# Editing a nanobody against a DsrE family protein

The target is a DsrE family protein from Actinomycetota, or possibly one domain of it. The site considered here spans several strands and their neighbouring helices and loops, and mixes charged and hydrophobic side chains.

Target sequence: MVVRRIVFVLNRAGTSESTATALELIERLLAGGHRVSVFAHDDAVTLSAGDGESARIVASLLRRGVHGAALDWVVERPAADALGVADRQAPGVIPGDHADLWAFIRHADVVLTPDGGA

Starting nanobody: QVQLQESGGGLVQAGGSLRLSCAASGGTFSDYAMGWFRQAPGKEREFVAASRWNGSPTYYADSVRGRFTISRDNAKNTVYLEMNSLKPEDTAVYYCAAQDPSYPGRMFPGFVDFWGQGTQVTVSS

A model of the two together, with the target as the first chain:
Amino acid sequence: MVVRRIVFVLNRAGTSESTATALELIERLLAGGHRVSVFAHDDAVTLSAGDGESARIVASLLRRGVHGAALDWVVERPAADALGVADRQAPGVIPGDHADLWAFIRHADVVLTPDGGA
Amino acid sequence: QVQLQESGGGLVQAGGSLRLSCAASGGTFSDYAMGWFRQAPGKEREFVAASRWNGSPTYYADSVRGRFTISRDNAKNTVYLEMNSLKPEDTAVYYCAAQDPSYPGRMFPGFVDFWGQGTQVTVSS
């Protein structure tokens, strides 16, 4: 099996249908043994924060295996600060910036932007 | 083959100190970000600390900042983690990691090229 690196760039909150689809696809890719990197910006920084269903899903995905499917979940720090969620991120979420996004893209086999973002 | 070997783990009382070492062999590590992750049973692997090849800049998880110090000796291909003021919450297996040189010093599990075998640290109250 060829392990792929898939990058998701997310910009919408968990109430979006495209966000729900993206989370389901991330789970399936990790179950398939692939590596997934998420860069969340704009409203998507709330997906991994607080007690909501999306945050529980993100936390569950991040708890997978010591050496198993590797999920990296980065939230853009200025957006998280502006929305008041920087301190409420699920364990394992990393505050970051566009340098992290560039590193993800540079190593990606596939880059997905489900919302057709900017 | 590149290999990372941790040492220095053990049992220590709360408030105590421990120094972990990670020796690298079988390759060139001069450019790699080197660092430490830890994992307690039933929890996610957690970033602890990282250092670039020249010893600076260093990065720490908020939970360990001010208590742990990462350093490296490039002549010996070795990275160290000095752990002070240890708490029961620091109990975990500690893993040494070497990350892809194209990444800017911050460590992600998905970008780690080489992992050590792990060394157990147990902090009793």

All structures and changes in binding are computed from modelled interfaces, not measured. Residues are numbered sequentially along each chain, without an antibody scheme. Each mutant is made from, and compared with, the best design so far, called the baseline. The starting nanobody has no reliably predicted position on the target.

## Gly110→Pro

Gly110→Pro, in the binder's CDR3 loop, probably gives a worse binder, according to the prediction. Neither version docks convincingly, so contacts cannot explain the result. Glycine stays.

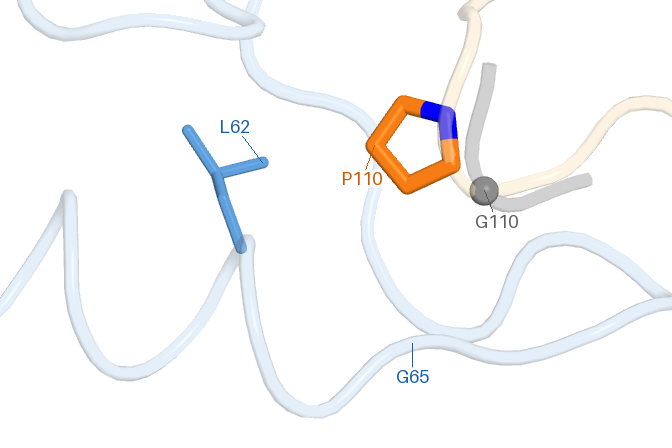
Gly110→Pro near target Leu62 and Gly65, with the old binder laid onto the new pose, the old side chain gray, the new one orange and target residues blue. In every panel, a dashed line is a polar contact in that particular model; the description keeps to bonds found in a majority of the models.

## Gly110→Asp

Our model suggests that Gly110→Asp hinders recognition of the target. Aspartate adds bulk and negative charge, but the complex remains too uncertain to show whether either matters. The edit is dropped.

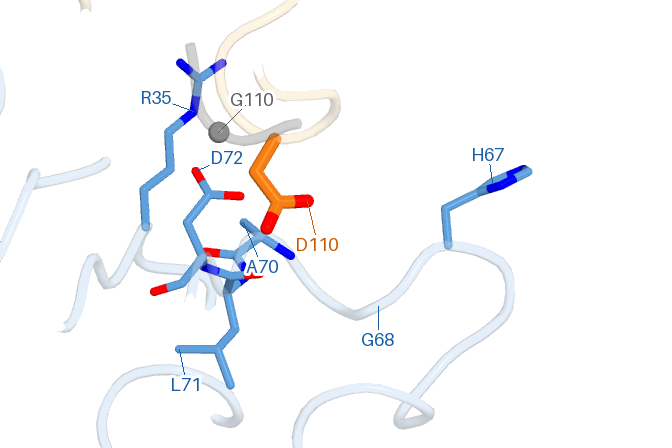
Gly110→Asp with target residues including Arg35, His67 and Asp72.

## Ser102→Lys

Relative to the baseline, Ser102→Lys in CDR3 raises predicted affinity. The nanobody now takes a defined position, although the lysine only grazes target His107, too little contact to explain the gain. This mutant becomes the baseline.

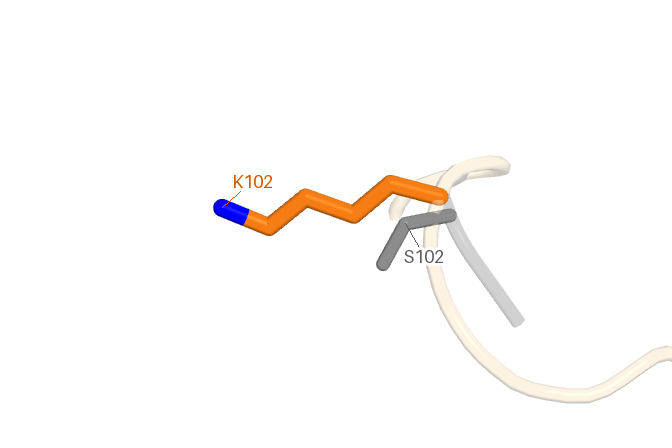
Ser102→Lys, with the old binder laid onto the new pose and no target residue close enough to draw.

## Phe108→Ser

According to the prediction, the Phe108→Ser mutant binds far worse than the baseline. The CDR3 phenylalanine rests against target Asp72, Val74, Ile94, Asp100 and Phe104, and with serine the defined pose disappears. A small polar side chain probably cannot cover this partly hydrophobic patch. Phe108 stays.

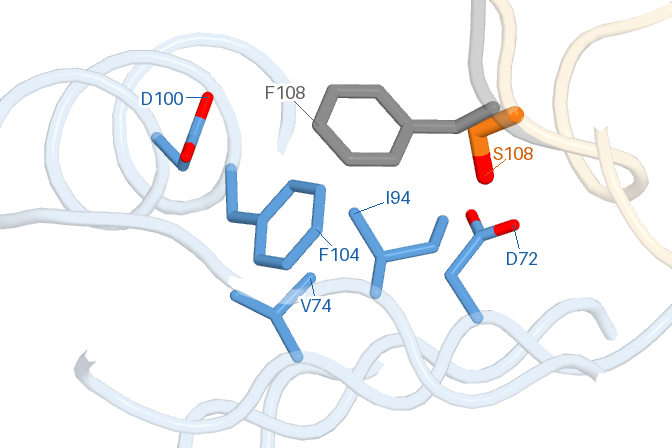
Phe108→Ser laid onto the baseline pose, with target Asp72, Val74, Ile94, Asp100 and Phe104.

## Phe111→Leu

Phe111→Leu is predicted to make the nanobody bind far worse. This CDR3 ring lies against target Arg5, Phe104 and His107, all plausible partners for an aromatic face. The leucine mutant cannot be placed reliably, suggesting that this baseline depends on the ring's broader surface. The edit is dropped.

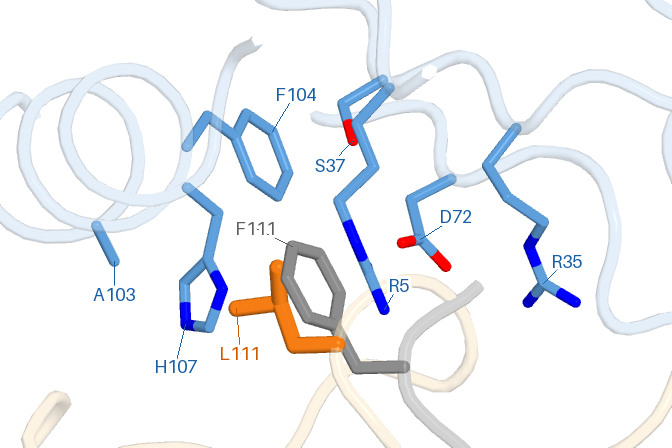
Phe111→Leu with target residues including Arg5, Phe104 and His107.

## Pro109→Gly

Pro109→Gly is expected to give a far worse binder. The CDR3 proline only brushes target Arg35, Leu71, Asp72 and Ile94, yet the mutant has no dependable pose. Glycine may make the loop too flexible to hold its neighbours in place. The baseline is unchanged.

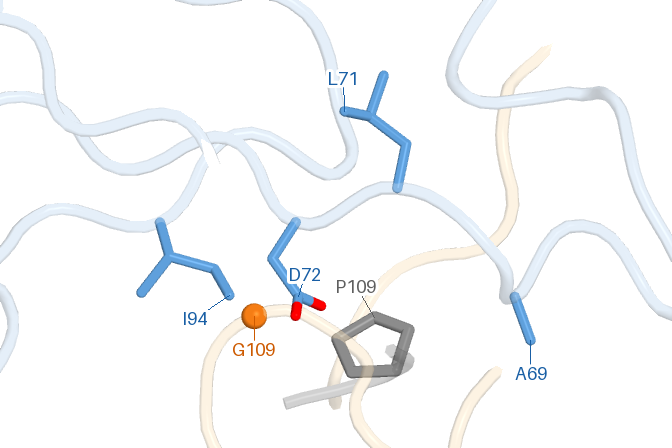
Pro109→Gly laid onto the baseline pose, with target Ala69, Leu71, Asp72 and Ile94.

## Gly110→Ser

Our model suggests that Gly110→Ser enhances recognition of the target. Serine keeps glycine's backbone hydrogen bonds to target Arg5, Arg35 and Asp72, adds side-chain bonds to target Ser37 and Asp72, and sits against target Ala70. In the binder's framework, Arg45 gains a backbone-to-backbone hydrogen bond with target Leu62.

A small hydroxyl seems to suit this polar spot. By comparison, proline lacks a backbone NH and aspartate could repel target Asp72, though both were tried on an earlier baseline. Ser110 is carried forward with Lys102.

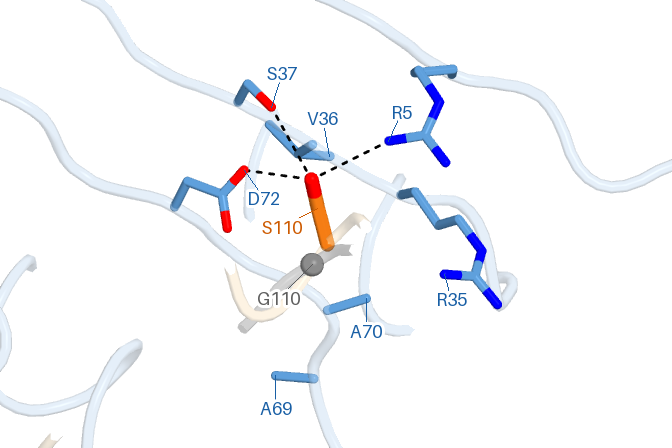
Gly110→Ser with target residues including Arg5, Arg35, Ser37, Ala70 and Asp72.

## Pro109→Ala

Pro109→Ala keeps predicted affinity at about the baseline level. Proline's faint contacts with target Ala70, Leu71, Asp72 and Ile94 give way to a backbone hydrogen bond to Asp72, plausibly through alanine's free NH. Gains and losses may cancel: binder Gln39 gains a bond to the backbone of target Arg64, while binder Glu44 loses its salt bridge to target Arg63 and binder Ser110 its backbone bond to target Arg35. The baseline keeps proline.

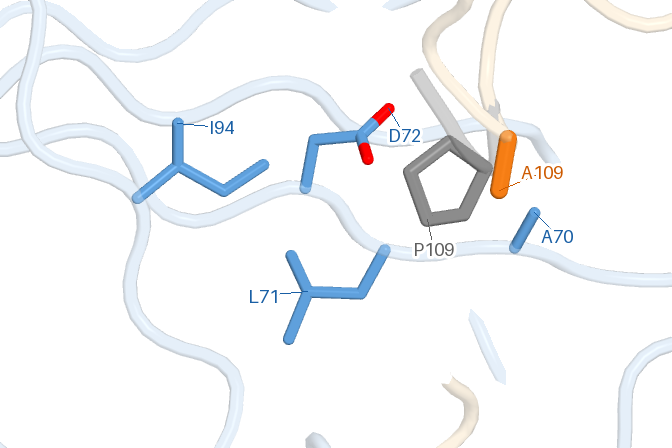
Pro109→Ala with target Ala70, Leu71, Asp72 and Ile94.

## Pro109→Gly beside Ser110

According to the prediction, the Pro109→Gly mutant also binds far worse than the baseline that carries Ser110. Proline's contacts are again light, and again the defined pose is lost. Since alanine is tolerated, glycine's flexibility is a likelier cause than the missing ring. The edit is dropped.

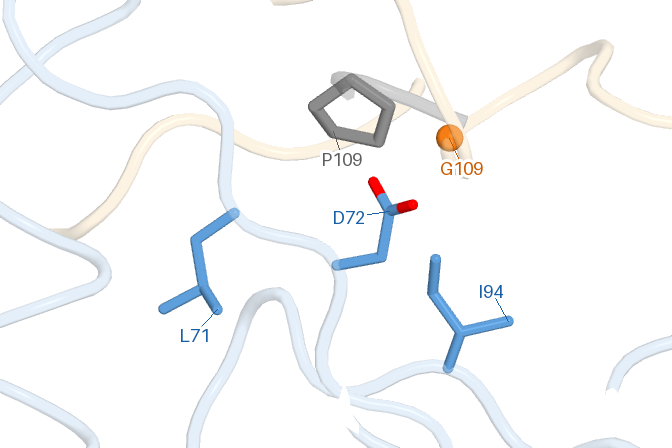
Pro109→Gly laid onto the baseline pose, with target Leu71, Asp72 and Ile94.

## Ser110→Gly and Phe111→Arg

Together, Ser110→Gly and Phe111→Arg are predicted to make the nanobody bind far worse, and no reliable complex emerges. The pair removes the hydroxyl that bonds to target Ser37 and Asp72 and the ring that meets target Arg5 and Phe104. The new arginine might also be repelled by target Arg5. The effects cannot be separated, and neither edit is kept.

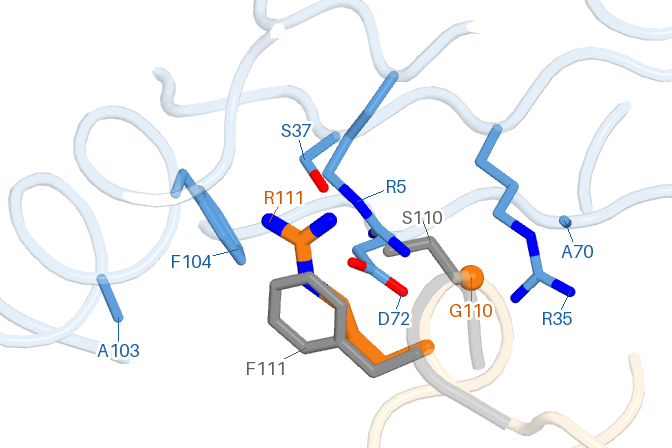
Ser110→Gly and Phe111→Arg laid onto the baseline pose, with target residues including Arg5, Ser37, Asp72 and Phe104.

## Lys102→Arg and Phe108→Leu

Lys102→Arg with Phe108→Leu is expected to give a far worse binder. Arginine lies more fully against target His107 than lysine does. Leucine keeps contact with target Asp72 and Phe104 but loses Val74, Ile94 and Asp100, and some framework contacts with target Ala59, Leu62 and Arg63 also go. Reduced coverage at binder position 108 would fit the serine result there, but this pair does not isolate it. Both edits are dropped.

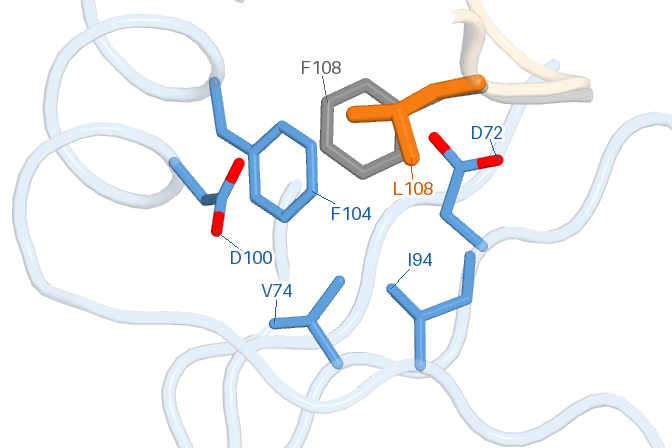
Phe108→Leu with target Asp72, Val74, Ile94, Asp100 and Phe104.

## Asp113→Tyr

Our model suggests that Asp113→Tyr, late in CDR3, hinders recognition of the target. Aspartate skims target Arg35, and tyrosine skims target Arg5 instead. Binder Lys102 settles against target His107, but binder Arg45 loses its backbone bond with target Leu62. Removing a negative charge near these target arginines may be the cost. Asp113 stays.

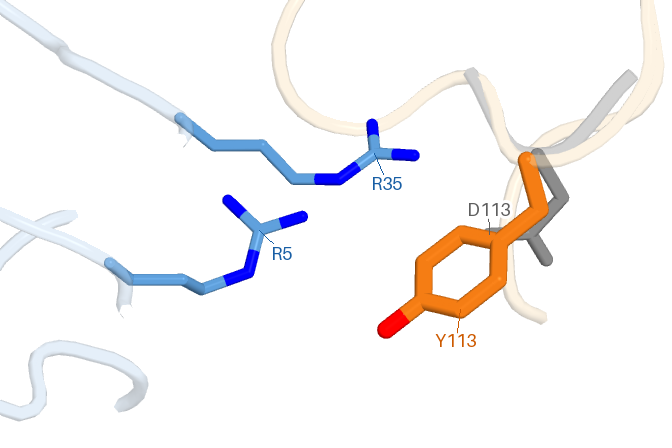
Asp113→Tyr with target Arg5 and Arg35.

## Pro101→Ile and Phe111→Leu

Relative to the baseline, Pro101→Ile with Phe111→Leu raises predicted affinity. CDR3 position 101 makes no lasting target contact before or after, and Leu111 keeps the packing against target Phe104 but not Arg5. Binder Ser110 now presses against target Asp72, and binder Gln39 bonds to the backbone of target Arg64. Binder Glu44 trades target Ala59 and Arg63 for Gly92.

Leucine alone fared far worse earlier, so context evidently matters. Ile101, Ser110 or both may let the loop accommodate it, but the contacts do not settle this. The mutant becomes the baseline.

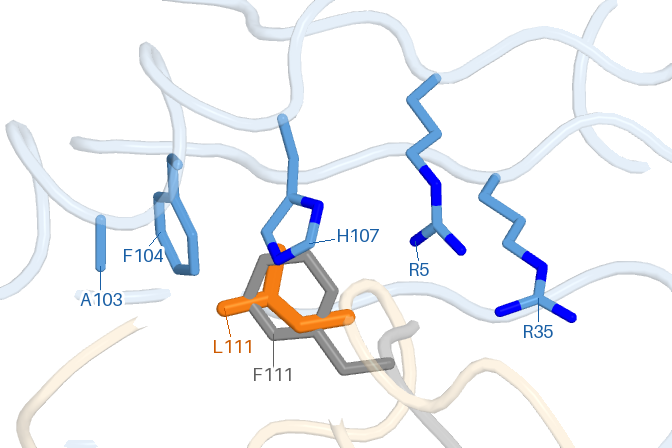
Phe111→Leu with target Arg5, Arg35, Ala103, Phe104 and His107.

## Leu111→Met and Asp113→Leu

According to the prediction, the mutant with Leu111→Met and Asp113→Leu binds far worse than the baseline. Beforehand, Leu111 touches target Phe104 and Asp113 forms a salt bridge with target Arg5; afterwards, the pose is uncertain. Losing the charge is a plausible cause, in line with the tyrosine result, though methionine may contribute. Neither edit is kept.

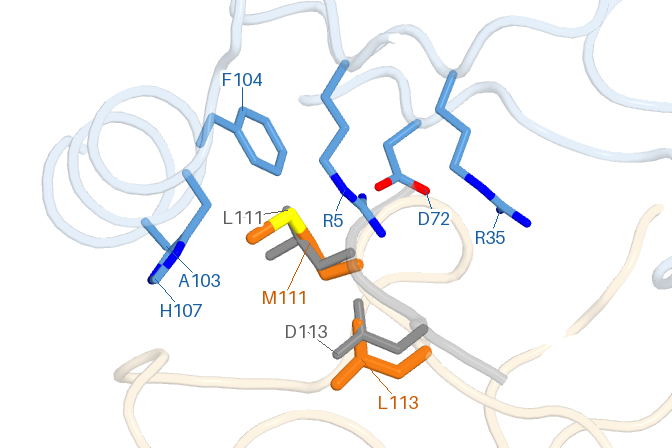
Leu111→Met and Asp113→Leu with target residues including Arg5, Arg35 and Phe104.

## Gln99→Glu and Pro109→Ala

Gln99→Glu and Pro109→Ala together are predicted to make the nanobody bind better. Neither residue at CDR3 position 99 contacts the target consistently, while Ala109 replaces proline's packing against target Asp72 with a backbone hydrogen bond. Binder Tyr103 shifts from target His107 to Ala103. Binder Arg106 now lies against target Ile94, giving up a hydrogen bond to the backbone of target Pro95 and a salt bridge with target Asp100.

Alanine alone was neutral on an earlier baseline, so neither edit can be given the credit. Both are carried forward.

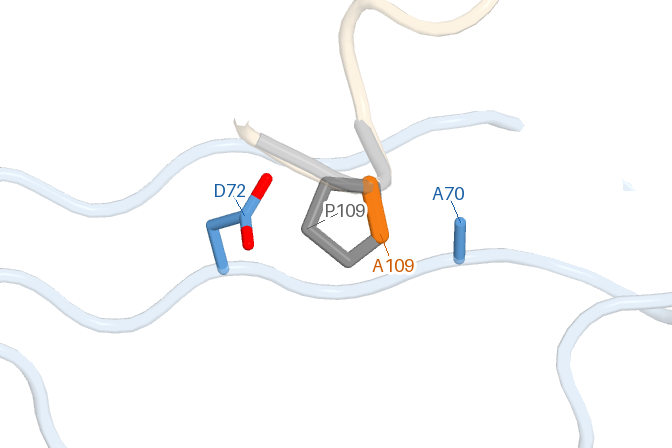
Pro109→Ala with target Ala70 and Asp72.

## Ile101→Ala and Arg106→Trp

Ile101→Ala with Arg106→Trp, both in CDR3, is expected to give a far worse binder. In this baseline Ile101 rests on target His107, a contact the shorter alanine loses. Tryptophan, despite its size, only grazes target Ile94, where arginine packs. Either loss could matter, and both edits are dropped.

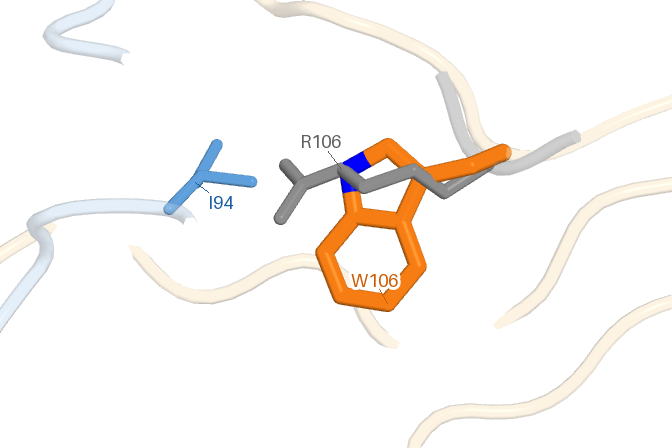
Arg106→Trp with target Ile94.

## The resulting design

The best design carries Gln99→Glu, Pro101→Ile, Ser102→Lys, Pro109→Ala, Gly110→Ser and Phe111→Leu. It is predicted to bind far better than the start, and its interface is modelled with confidence.

Final sequence: QVQLQESGGGLVQAGGSLRLSCAASGGTFSDYAMGWFRQAPGKEREFVAASRWNGSPTYYADSVRGRFTISRDNAKNTVYLEMNSLKPEDTAVYYCAAEDIKYPGRMFASLVDFWGQGTQVTVSS

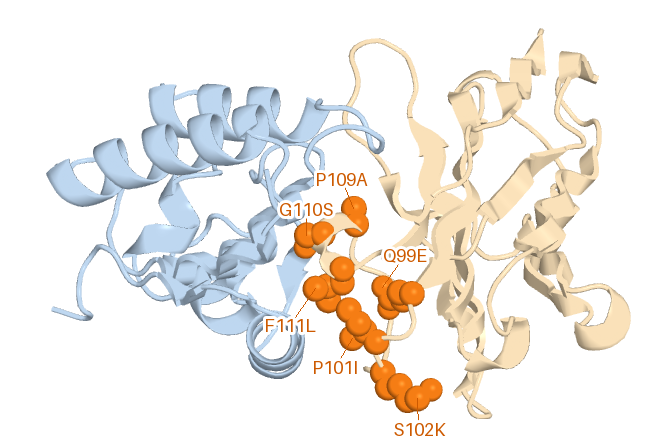
The whole final complex, with the target pale blue, the binder pale orange and side chains that differ from the start as orange spheres.

## What this target wants from a binder

The predictions favor an interface centred on binder positions 108 to 113. Position 108 does best with phenylalanine, whose ring covers target Ile94 and Phe104. Alanine or proline suits 109, with alanine offering a backbone bond to target Asp72, and serine at 110 reaches target Ser37 and Asp72. Position 111 favors a hydrophobic side chain against target Phe104, with leucine succeeding only in the later loop context. The backbone at 112 bonds to target Arg35, and aspartate at 113 pairs with target Arg5.

Around this core, binder Ile101 and Arg106 lie against target His107 and Ile94, respectively. The binder's framework, untested by edits, adds contacts, notably Arg45, Tyr95 and Trp115 around target Val66.

The predictions disfavor serine at binder position 108, glycine at 109, proline or aspartate at 110, and loss of the acid at 113. Leucine at 108, arginine or methionine at 111, alanine at 101 and tryptophan at 106 also warrant caution, although each was tried only alongside another edit.